Target: a bacterial DUF3842 family protein.

Target sequence: MKIIVIDGQGGKIGSILIKQLMQEMPEAEILAIGTNSAATGNMLKAGAYAGCSGENPVVVQCKDADIIAGPIGISIANSLLGEVTPKMANAVWKSRAEKILIPCHRCRLHIPGVEDKKISELIGEAVSIIKDIVSGKKTSVFSCME

Starting minibinder sequence: SGAEMIERIEDSLIEVAQASLEKVEKAKTKAERQAIIDYAKGKLKEFAGIAQKIHNLGTPEAKEGAAAIRRMVIILAAIIIHMQIKNANN

In silico complex, binder last:
């Protein structure tokens, strides 16, 4: 089971996700891919098994990943203030991996503490889905749209 | 060819997602953003239907192509949810 977590900027969402994954699945080996070295370093500190940075690692590592997780922006060309290139976004879209993409609430809740709790809850749901996929209990995000 | 048709559908899916996000960023009212989101929801249903029709052709190649389209339909659905959350909180 190859699990990759992709993030940019400061790696905040990726780091919280990895930290919670390591709590729920302590034997998991997570490959962290930062769009920059600060994101990679923070995700390694959060418990990633290995880390790499840049566009080409995203393109290469998405080809045989089983699970790709991260903020929704990893699928959106020119997102994260341009740190997600069109090649990165396309690699995420074209991958055969299950995609666990976390929506961002950056501009909705300006109440201190509340935004962090809501992001943590969304990440917790992502962890539960990843845990089910790893254990063979599949959950489809698609069924939520029906 | 069948492979070329699948690739065109995939590219159209990516284009719908990107265009919807750009339009939502430029929209000035909640109602305008909701209209863009509703259009994307309709396209999602269209693509899901196309994937099912391709799957029903029954060949291994058709089933593989339908699976590829379905994986992208899931990404489009996640992007629609993201836009819906942002619009509801505005």
């Amino acid at each position: 089971m190859k699990i990759i977590v992709i993030d940019g900027q400061g790696g905040k969402i990726g780091s919280i996700l990895i930290k919670q994954l390591m709590q729920e699945m302590p034997e998991a080996e997570i490959l962290a891919i930062g769009t920059n070295s600060a994101a990679t370093g923070n995700m390694l500190k959060a418990g990633a098994y290995a880390g790499c940075s840049g566009e080409n690692p995203v393109v290469v590592q998405c080809k045989d990943a089983d699970i790709i997780a991260g903020p929704i922006g990893i699928s959106i060309a020119n997102s994260l203030l341009g740190e997600v290139t069109p090649k990165m976004a396309n690699a995420v879209w074209k991958s055969r991996a299950e995609k666990i993409l976390i929506p961002c609430h950056r501009c909705r809740l300006h109440i201190p503490g509340v935004e962090d709790k809501k992001i943590s809850e969304l990440i917790g749901e992502a962890v539960s889905i990843i845990k089910d996929i790893v254990s063979g209990k599949k959950t489809s995000v698609f069924s939520c749209m029906e | 060819s069948g492979a070329e048709m699948i690739e065109r559908i995939e590219d159209s899916l990516i284009e719908v997602a990107q265009a919807s996000l750009e339009k939502v960023e430029k929209a000035k009212t909640k109602a305008e953003r909701q209209a863009i989101i509703d259009y994307a929801k309709g396209k999602l249903k269209e693509f899901a239907g196309i994937a099912q029709k391709i799957h029903n052709l029954g060949t291994p190649e058709a089933k593989e192509g339908a699976a590829a389209i379905r994986r992208m339909v899931i990404i489009l659905a996640a992007i629609i949810i993201h836009m819906q959350i942002k619009n509801a909180n505005n």

All structures and changes in binding described here were computer predictions, not laboratory measurements.

## I75F

Binder I75, on helix 3, rested against target W93, K99 and L101. Replacing it with phenylalanine likely disfavored complex formation, according to the prediction, and the starting design remained the incumbent.

F75 kept target W93 and L101 but traded K99 for S75, and the binder shifted. Among other changes, the salt bridge to target K94 passed from binder E10 to E7, and binder L44 left target M145. The ring was probably too bulky to fit without moving the helices.

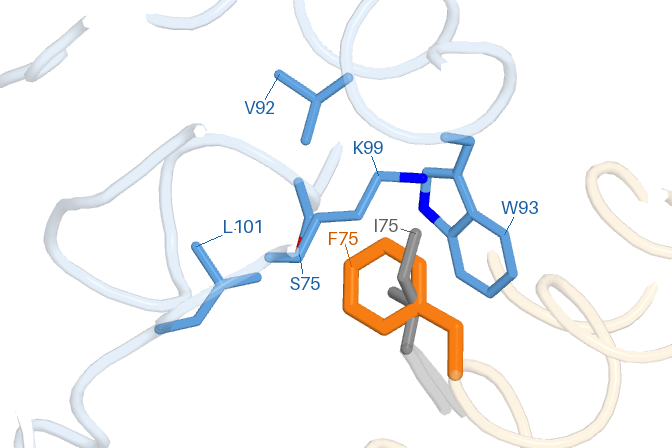
I75F beside target S75, W93, K99 and L101, with the old side chain in gray, the new one in orange and target residues in blue. In every panel, a dashed line is a polar contact in that particular model; the description keeps to bonds found in a majority of the models.

## E10R

Binder E10, on helix 1, formed a salt bridge with target K94. The status of E10R was a predicted affinity far below the incumbent's.

The mutant could not be placed reliably on the target. Arginine presumably turned an attraction to the lysine into a repulsion.

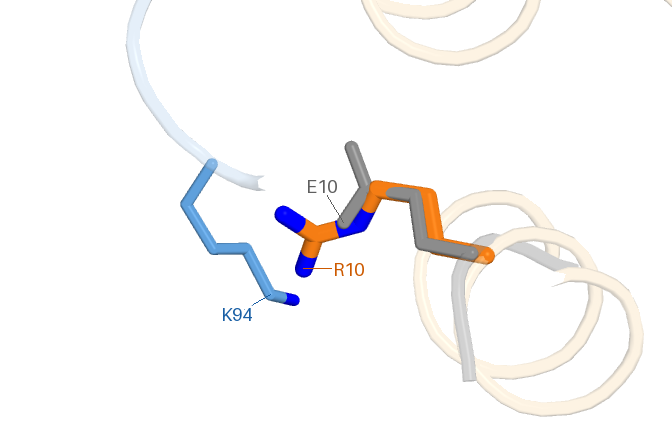
E10R near target K94, with the mutant laid onto the earlier design's pose.

## E10N

The same binder glutamate, the partner of target K94, was next changed to neutral asparagine. E10N was worth a look because it severely impaired predicted binding.

Again, no dependable complex emerged. Asparagine added no positive charge, so repulsion could not explain both mutants. Losing the acidic group that reached target K94 appeared to be damaging in itself.

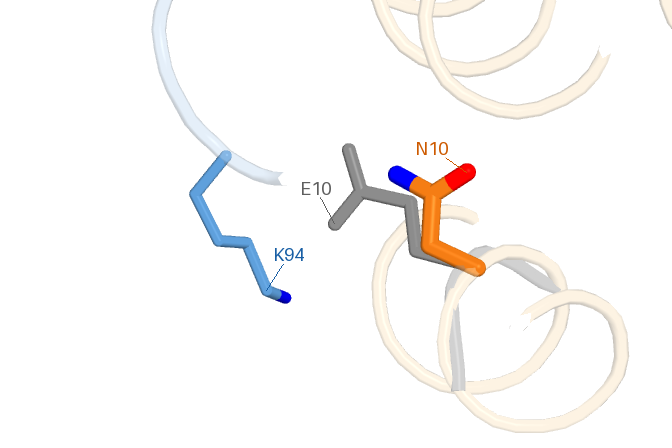
E10N superimposed on the earlier design's pose, next to target K94.

## I81R

Binder I81, on helix 3, made a hydrophobic contact with target M145. Under I81R, the modelled interface became stronger, and this mutant became the incumbent.

R81 only brushed target P103, L122, E125, S143 and C144, while binder V73 lost its contact with target F142. These light contacts did not clearly explain the gain, although a positive charge near the target's acidic E125 may have helped.

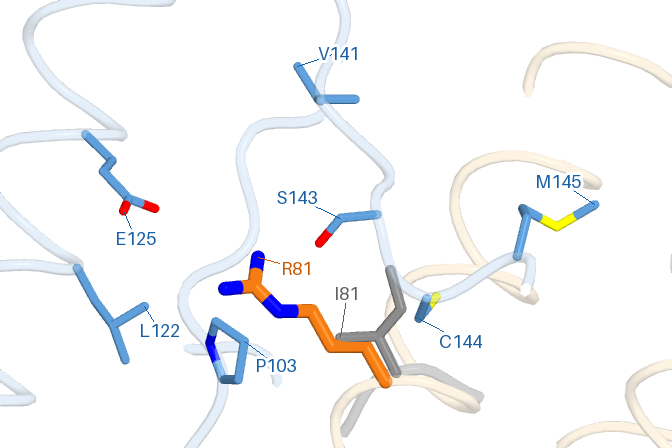
I81R among target P103, L122, E125, C144 and M145.

## I75D

Aspartate replaced binder I75, which lay against target W93, K99 and L101. Assessed against the target, mutant I75D showed a large loss in predicted affinity.

Its binding arrangement was too uncertain to interpret. Burying a short, charged side chain beside tryptophan and leucine would cost both hydration and hydrophobic contact, and the nearby target K99 apparently could not compensate.

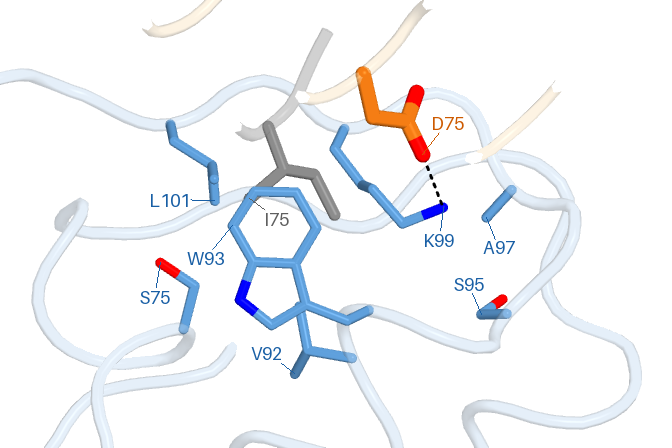
I75D with target V92, W93, K99 and L101.

## R81W

Binder R81 sat loosely beside target P103, L122, E125, S143 and C144. The prediction indicated that R81W likely disfavored complex formation, so arginine stayed.

W81 settled against target P103 and C144, but binder H82 lost its hydrogen bond to the backbone of target C104. The added packing probably did not repay the loss of that bond and of the positive charge near target E125.

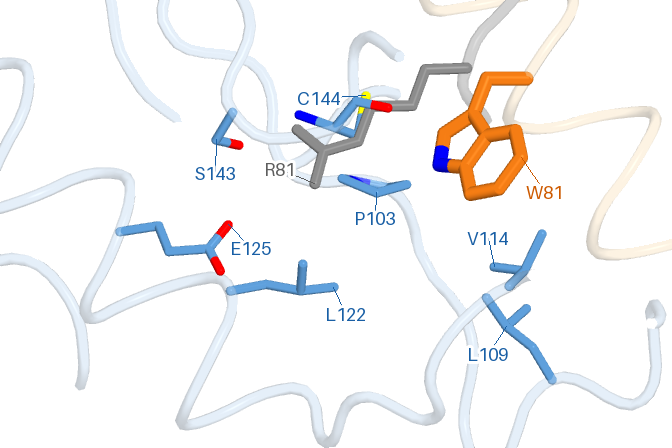
R81W alongside target P103, L122, E125 and C144.

## M72H

Binder M72, on helix 3, leaned on target W93 and K94. The status of M72H was improved predicted affinity, and it was carried forward with I81R.

H72 touched the same two target residues, and binder V73 regained target F142. A flat, polar ring may have suited the tryptophan and lysine better than flexible methionine did, but the unchanged partners left the cause unclear.

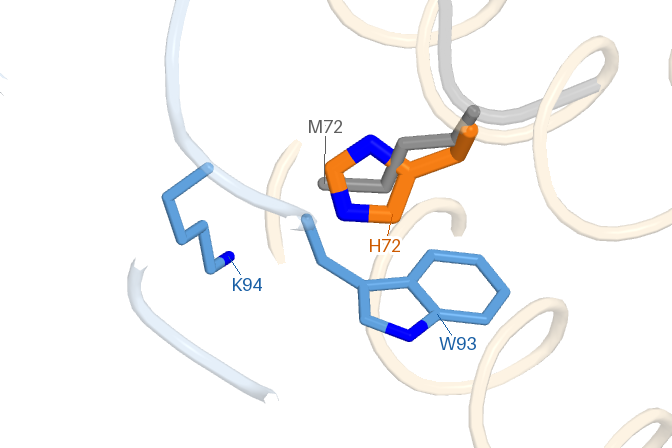
M72H next to target W93 and K94.

## I75Y

Tyrosine took the place of binder I75 amid target W93, K99 and L101. This replacement deserved attention because it was predicted to impair binding greatly.

No trustworthy pose was found. As with phenylalanine, the ring was probably too large for the site, and tyrosine also brought a hydroxyl that would need a hydrogen-bond partner if buried.

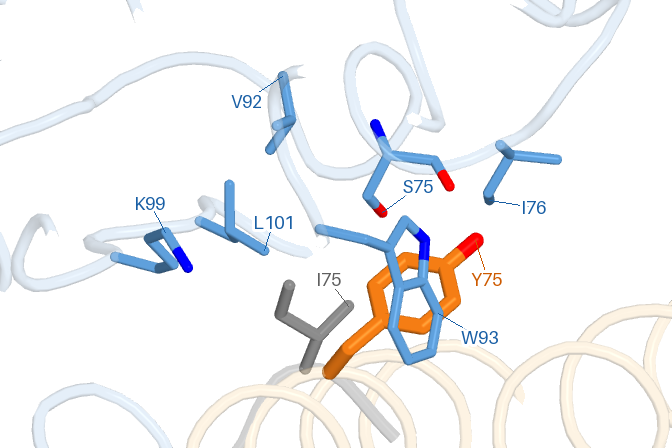
I75Y laid onto the earlier design's pose, among target S75, I76, W93, K99 and L101.

## R81E

In the M72H/I81R incumbent, binder R81 lay against target P103 and now formed a salt bridge with target E125. Under R81E, the computed interface became much weaker.

E81 kept target P103 but had no salt bridge. Binder H82 also lost contact with target P103, and binder N90 with target R108. Repulsion from target E125 was the likely cause, consistent with arginine having outranked both uncharged residues at this position.

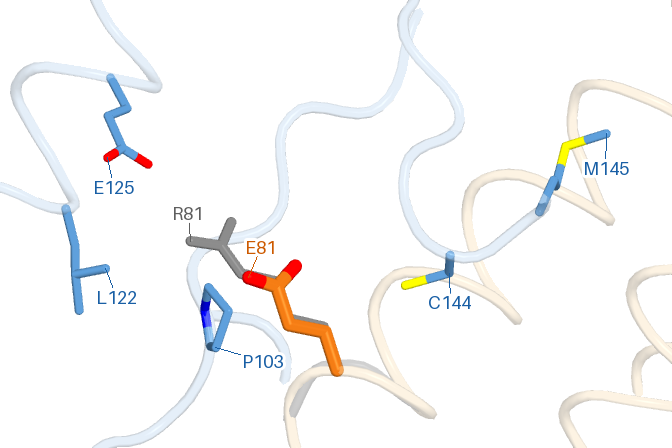
R81E near target P103, L122 and E125.

## L13Y

Binder L13, on helix 1, only grazed target W93. Mutant L13Y, modelled with the target, showed a steep drop in expected affinity.

The prediction did not settle on a credible complex, so contacts offered no explanation. A large ring may have crowded the place where helix 1 met target W93.

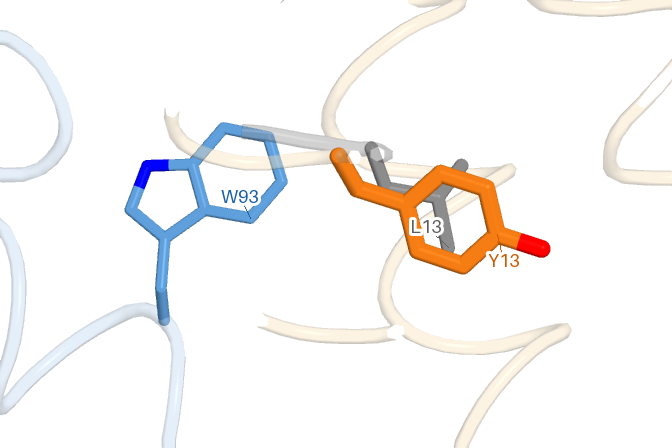
L13Y beside target W93.

## L13V

Binder L13, at the edge of target W93, was next shortened to valine. L13V likely left complex formation unaffected, by the prediction, and was not kept.

V13 made fuller contact with target W93 without an evident benefit. Together with the tyrosine mutant, this suggested that a modest aliphatic side chain was sufficient here.

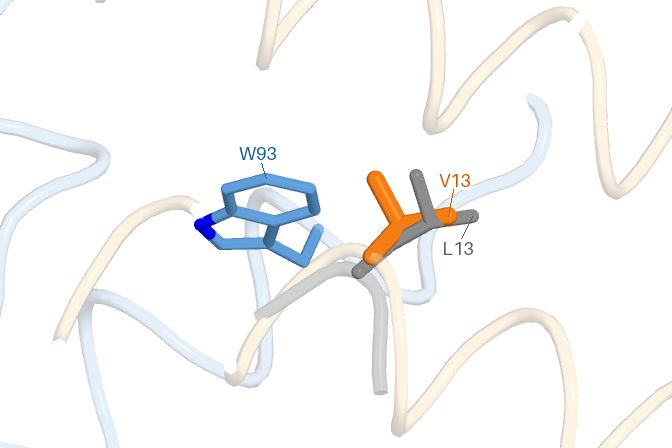
L13V shown with target W93.

## N89Q

Binder N89, near the end of helix 3, made only glancing contact with target H105 and R108 in the incumbent. The status of N89Q was roughly unchanged predicted affinity, and asparagine stayed.

Q89 formed a hydrogen bond to the backbone of target H105, while binder N90 lost target R108. The changes may have offset each other, or a bond at the helix end may have been worth little in competition with water.

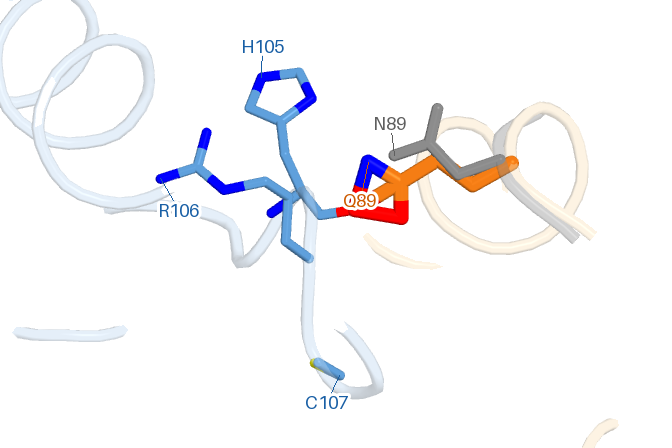
N89Q with target H105, R106 and C107.

## A78Q

Binder A78, on helix 3, touched target L101 with its methyl group. A78Q was worth a look because it improved predicted binding, and it joined M72H/I81R in the incumbent.

Q78 formed hydrogen bonds to the backbone of target K99 and L101 and lay against target L101 and F142, although binder V73 lost its own contact with that phenylalanine. Glutamine was long enough to reach the target strand. Its amide, which can both donate and accept hydrogen bonds, probably complemented the backbone groups available there.

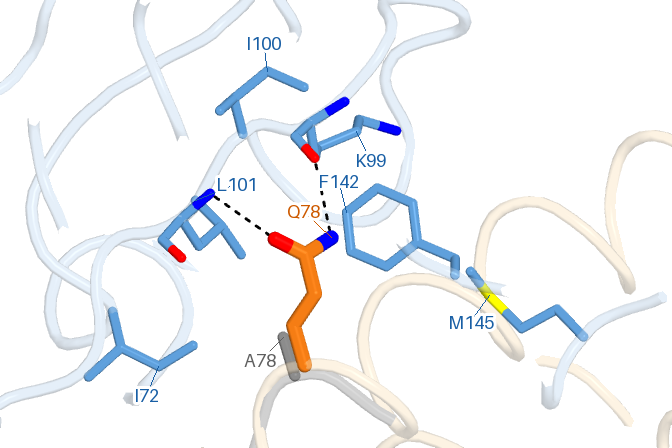
A78Q alongside target K99, I100, L101 and F142.

## I85L

Binder I85, on helix 3, rested on target P103 and H105. Under I85L, the predicted interface became neither clearly stronger nor weaker, and isoleucine was retained.

L85 kept target P103 but gave up H105. A similarly sized hydrophobic group against the proline seemed to be enough, regardless of where it branched.

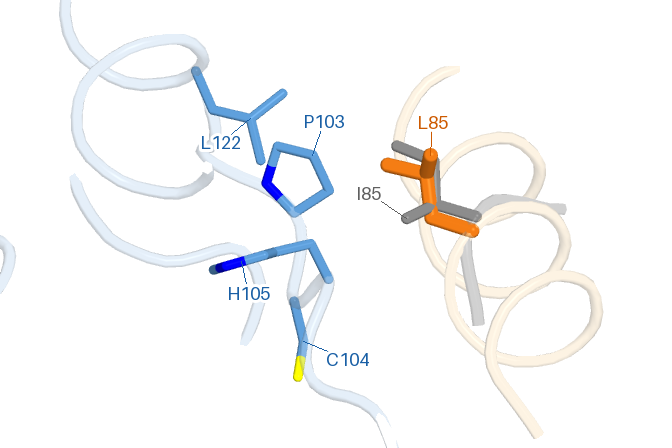
I85L near target P103, C104 and H105.

## Q78K

Binder Q78 bonded to the backbone of target K99 and L101 and touched target L101 and F142. Mutant Q78K, assessed against the target, suffered a large loss in computed affinity.

K78 kept only the packing against target L101. The salt bridge from binder R81 to target E125 also disappeared, as did the contact between binder H82 and target P103. Lysine cannot accept a hydrogen bond with its charged amine, and it may have been repelled by target K99. The amide, rather than length alone, appeared to be what mattered.

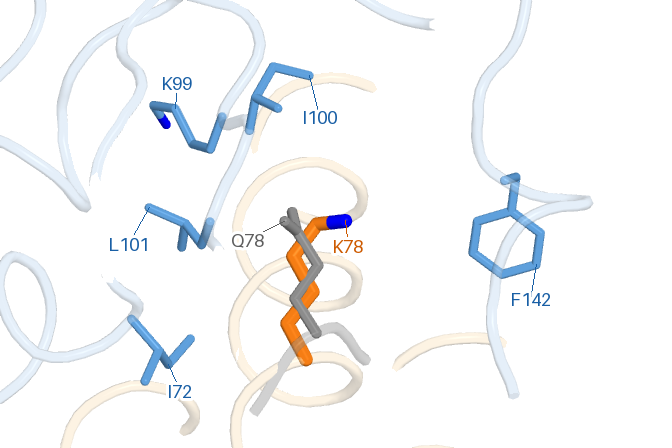
Q78K among target I72, K99, L101 and F142.

## I74S

Binder I74, on helix 3, just reached target M145 in the incumbent. The prediction suggested that I74S left complex formation about as favorable as before, and it was not adopted.

S74 skimmed target K99, V141 and F142, and binder V73 regained contact with target F142. Tolerance of a small polar residue implied that the isoleucine had contributed little.

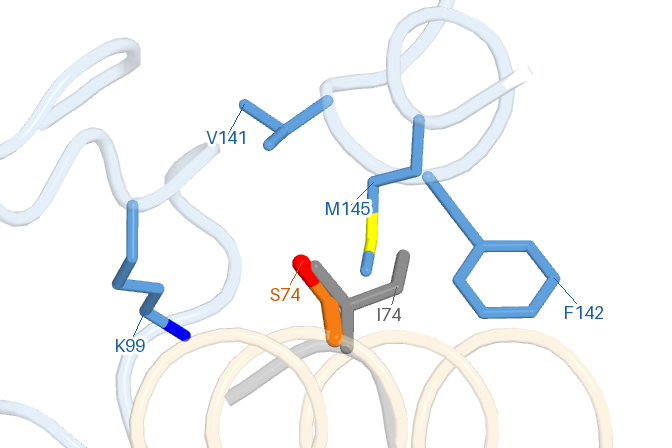
I74S with target K99, V141, F142 and M145.

## I75V

Binder I75, still against target W93, K99 and L101, was trimmed by one carbon to valine. The status of I75V was predicted affinity about level with the incumbent's, and isoleucine stayed.

V75 held target W93 and K99 but lost L101. Unlike the aromatic and acidic replacements, valine preserved a compact, branched, nonpolar shape, which was probably the site's main requirement.

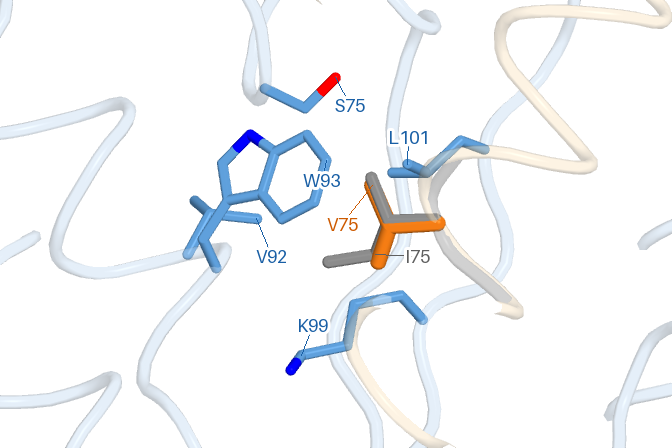
I75V beside target W93, K99 and L101.

## L76F

Binder L76, on helix 3, had only marginal contact with target W93. L76F was of interest because it hardly moved predicted binding, and the incumbent stood.

F76 likewise only brushed target W93, while binder L13 came into closer contact with that tryptophan. Position 76 seemed peripheral enough to accommodate a ring without gaining from it.

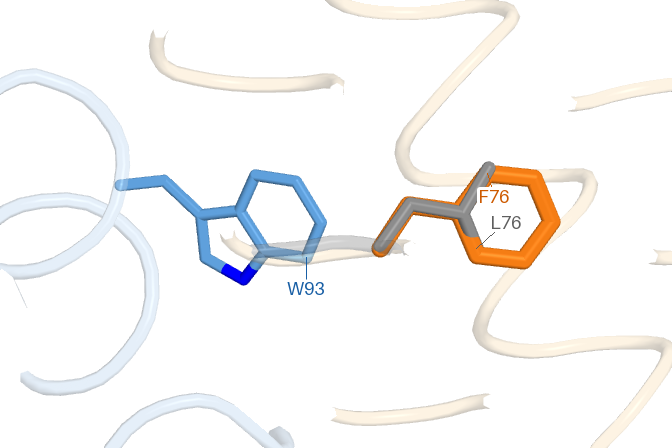
L76F next to target W93.

## The best design

The best design was M72H/A78Q/I81R. It ranked far above the start, and its interface was predicted with confidence.

Final sequence: SGAEMIERIEDSLIEVAQASLEKVEKAKTKAERQAIIDYAKGKLKEFAGIAQKIHNLGTPEAKEGAAAIRRHVIILAQIIRHMQIKNANN

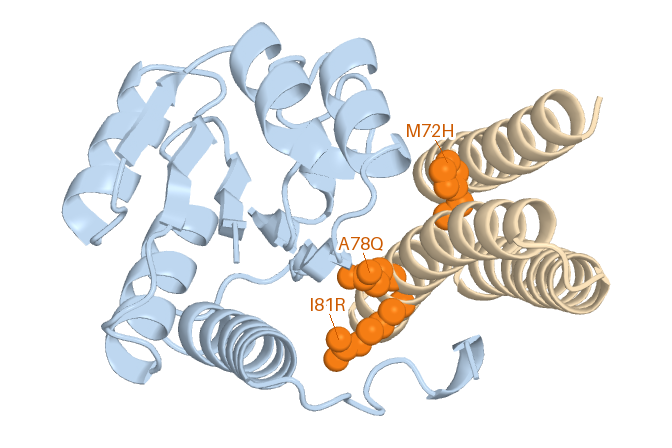
The whole final complex, with the target in pale blue, the binder in pale orange and the side chains of M72H/A78Q/I81R as orange spheres.

## What the predictions favored

The predictions favored compact hydrophobic side chains around target W93, supplied by binder I14, A17, I75 and I79, with binder L21 extending the patch to target I76. Of these, only position 75 was varied, and it called for isoleucine or valine. At binder position 72, beside target W93 and K94, histidine was preferred to methionine.

Around that patch, they favored matched polar groups: glutamate at binder position 10 for target K94, glutamine at 78 for the backbone of target K99 and L101, and arginine at 81 for target E125. Binder H82 was never replaced, but its contacts with target P103 and C104 looked worth preserving, since several poorer mutants lost one of them. Binder positions 13, 74, 76, 85 and 89 each tolerated a replacement without a clear gain.

The binder choices to avoid, by these predictions, were removing the acid at position 10, tyrosine at 13, aromatic rings or aspartate at 75, lysine at 78, and glutamate or tryptophan in place of arginine at 81.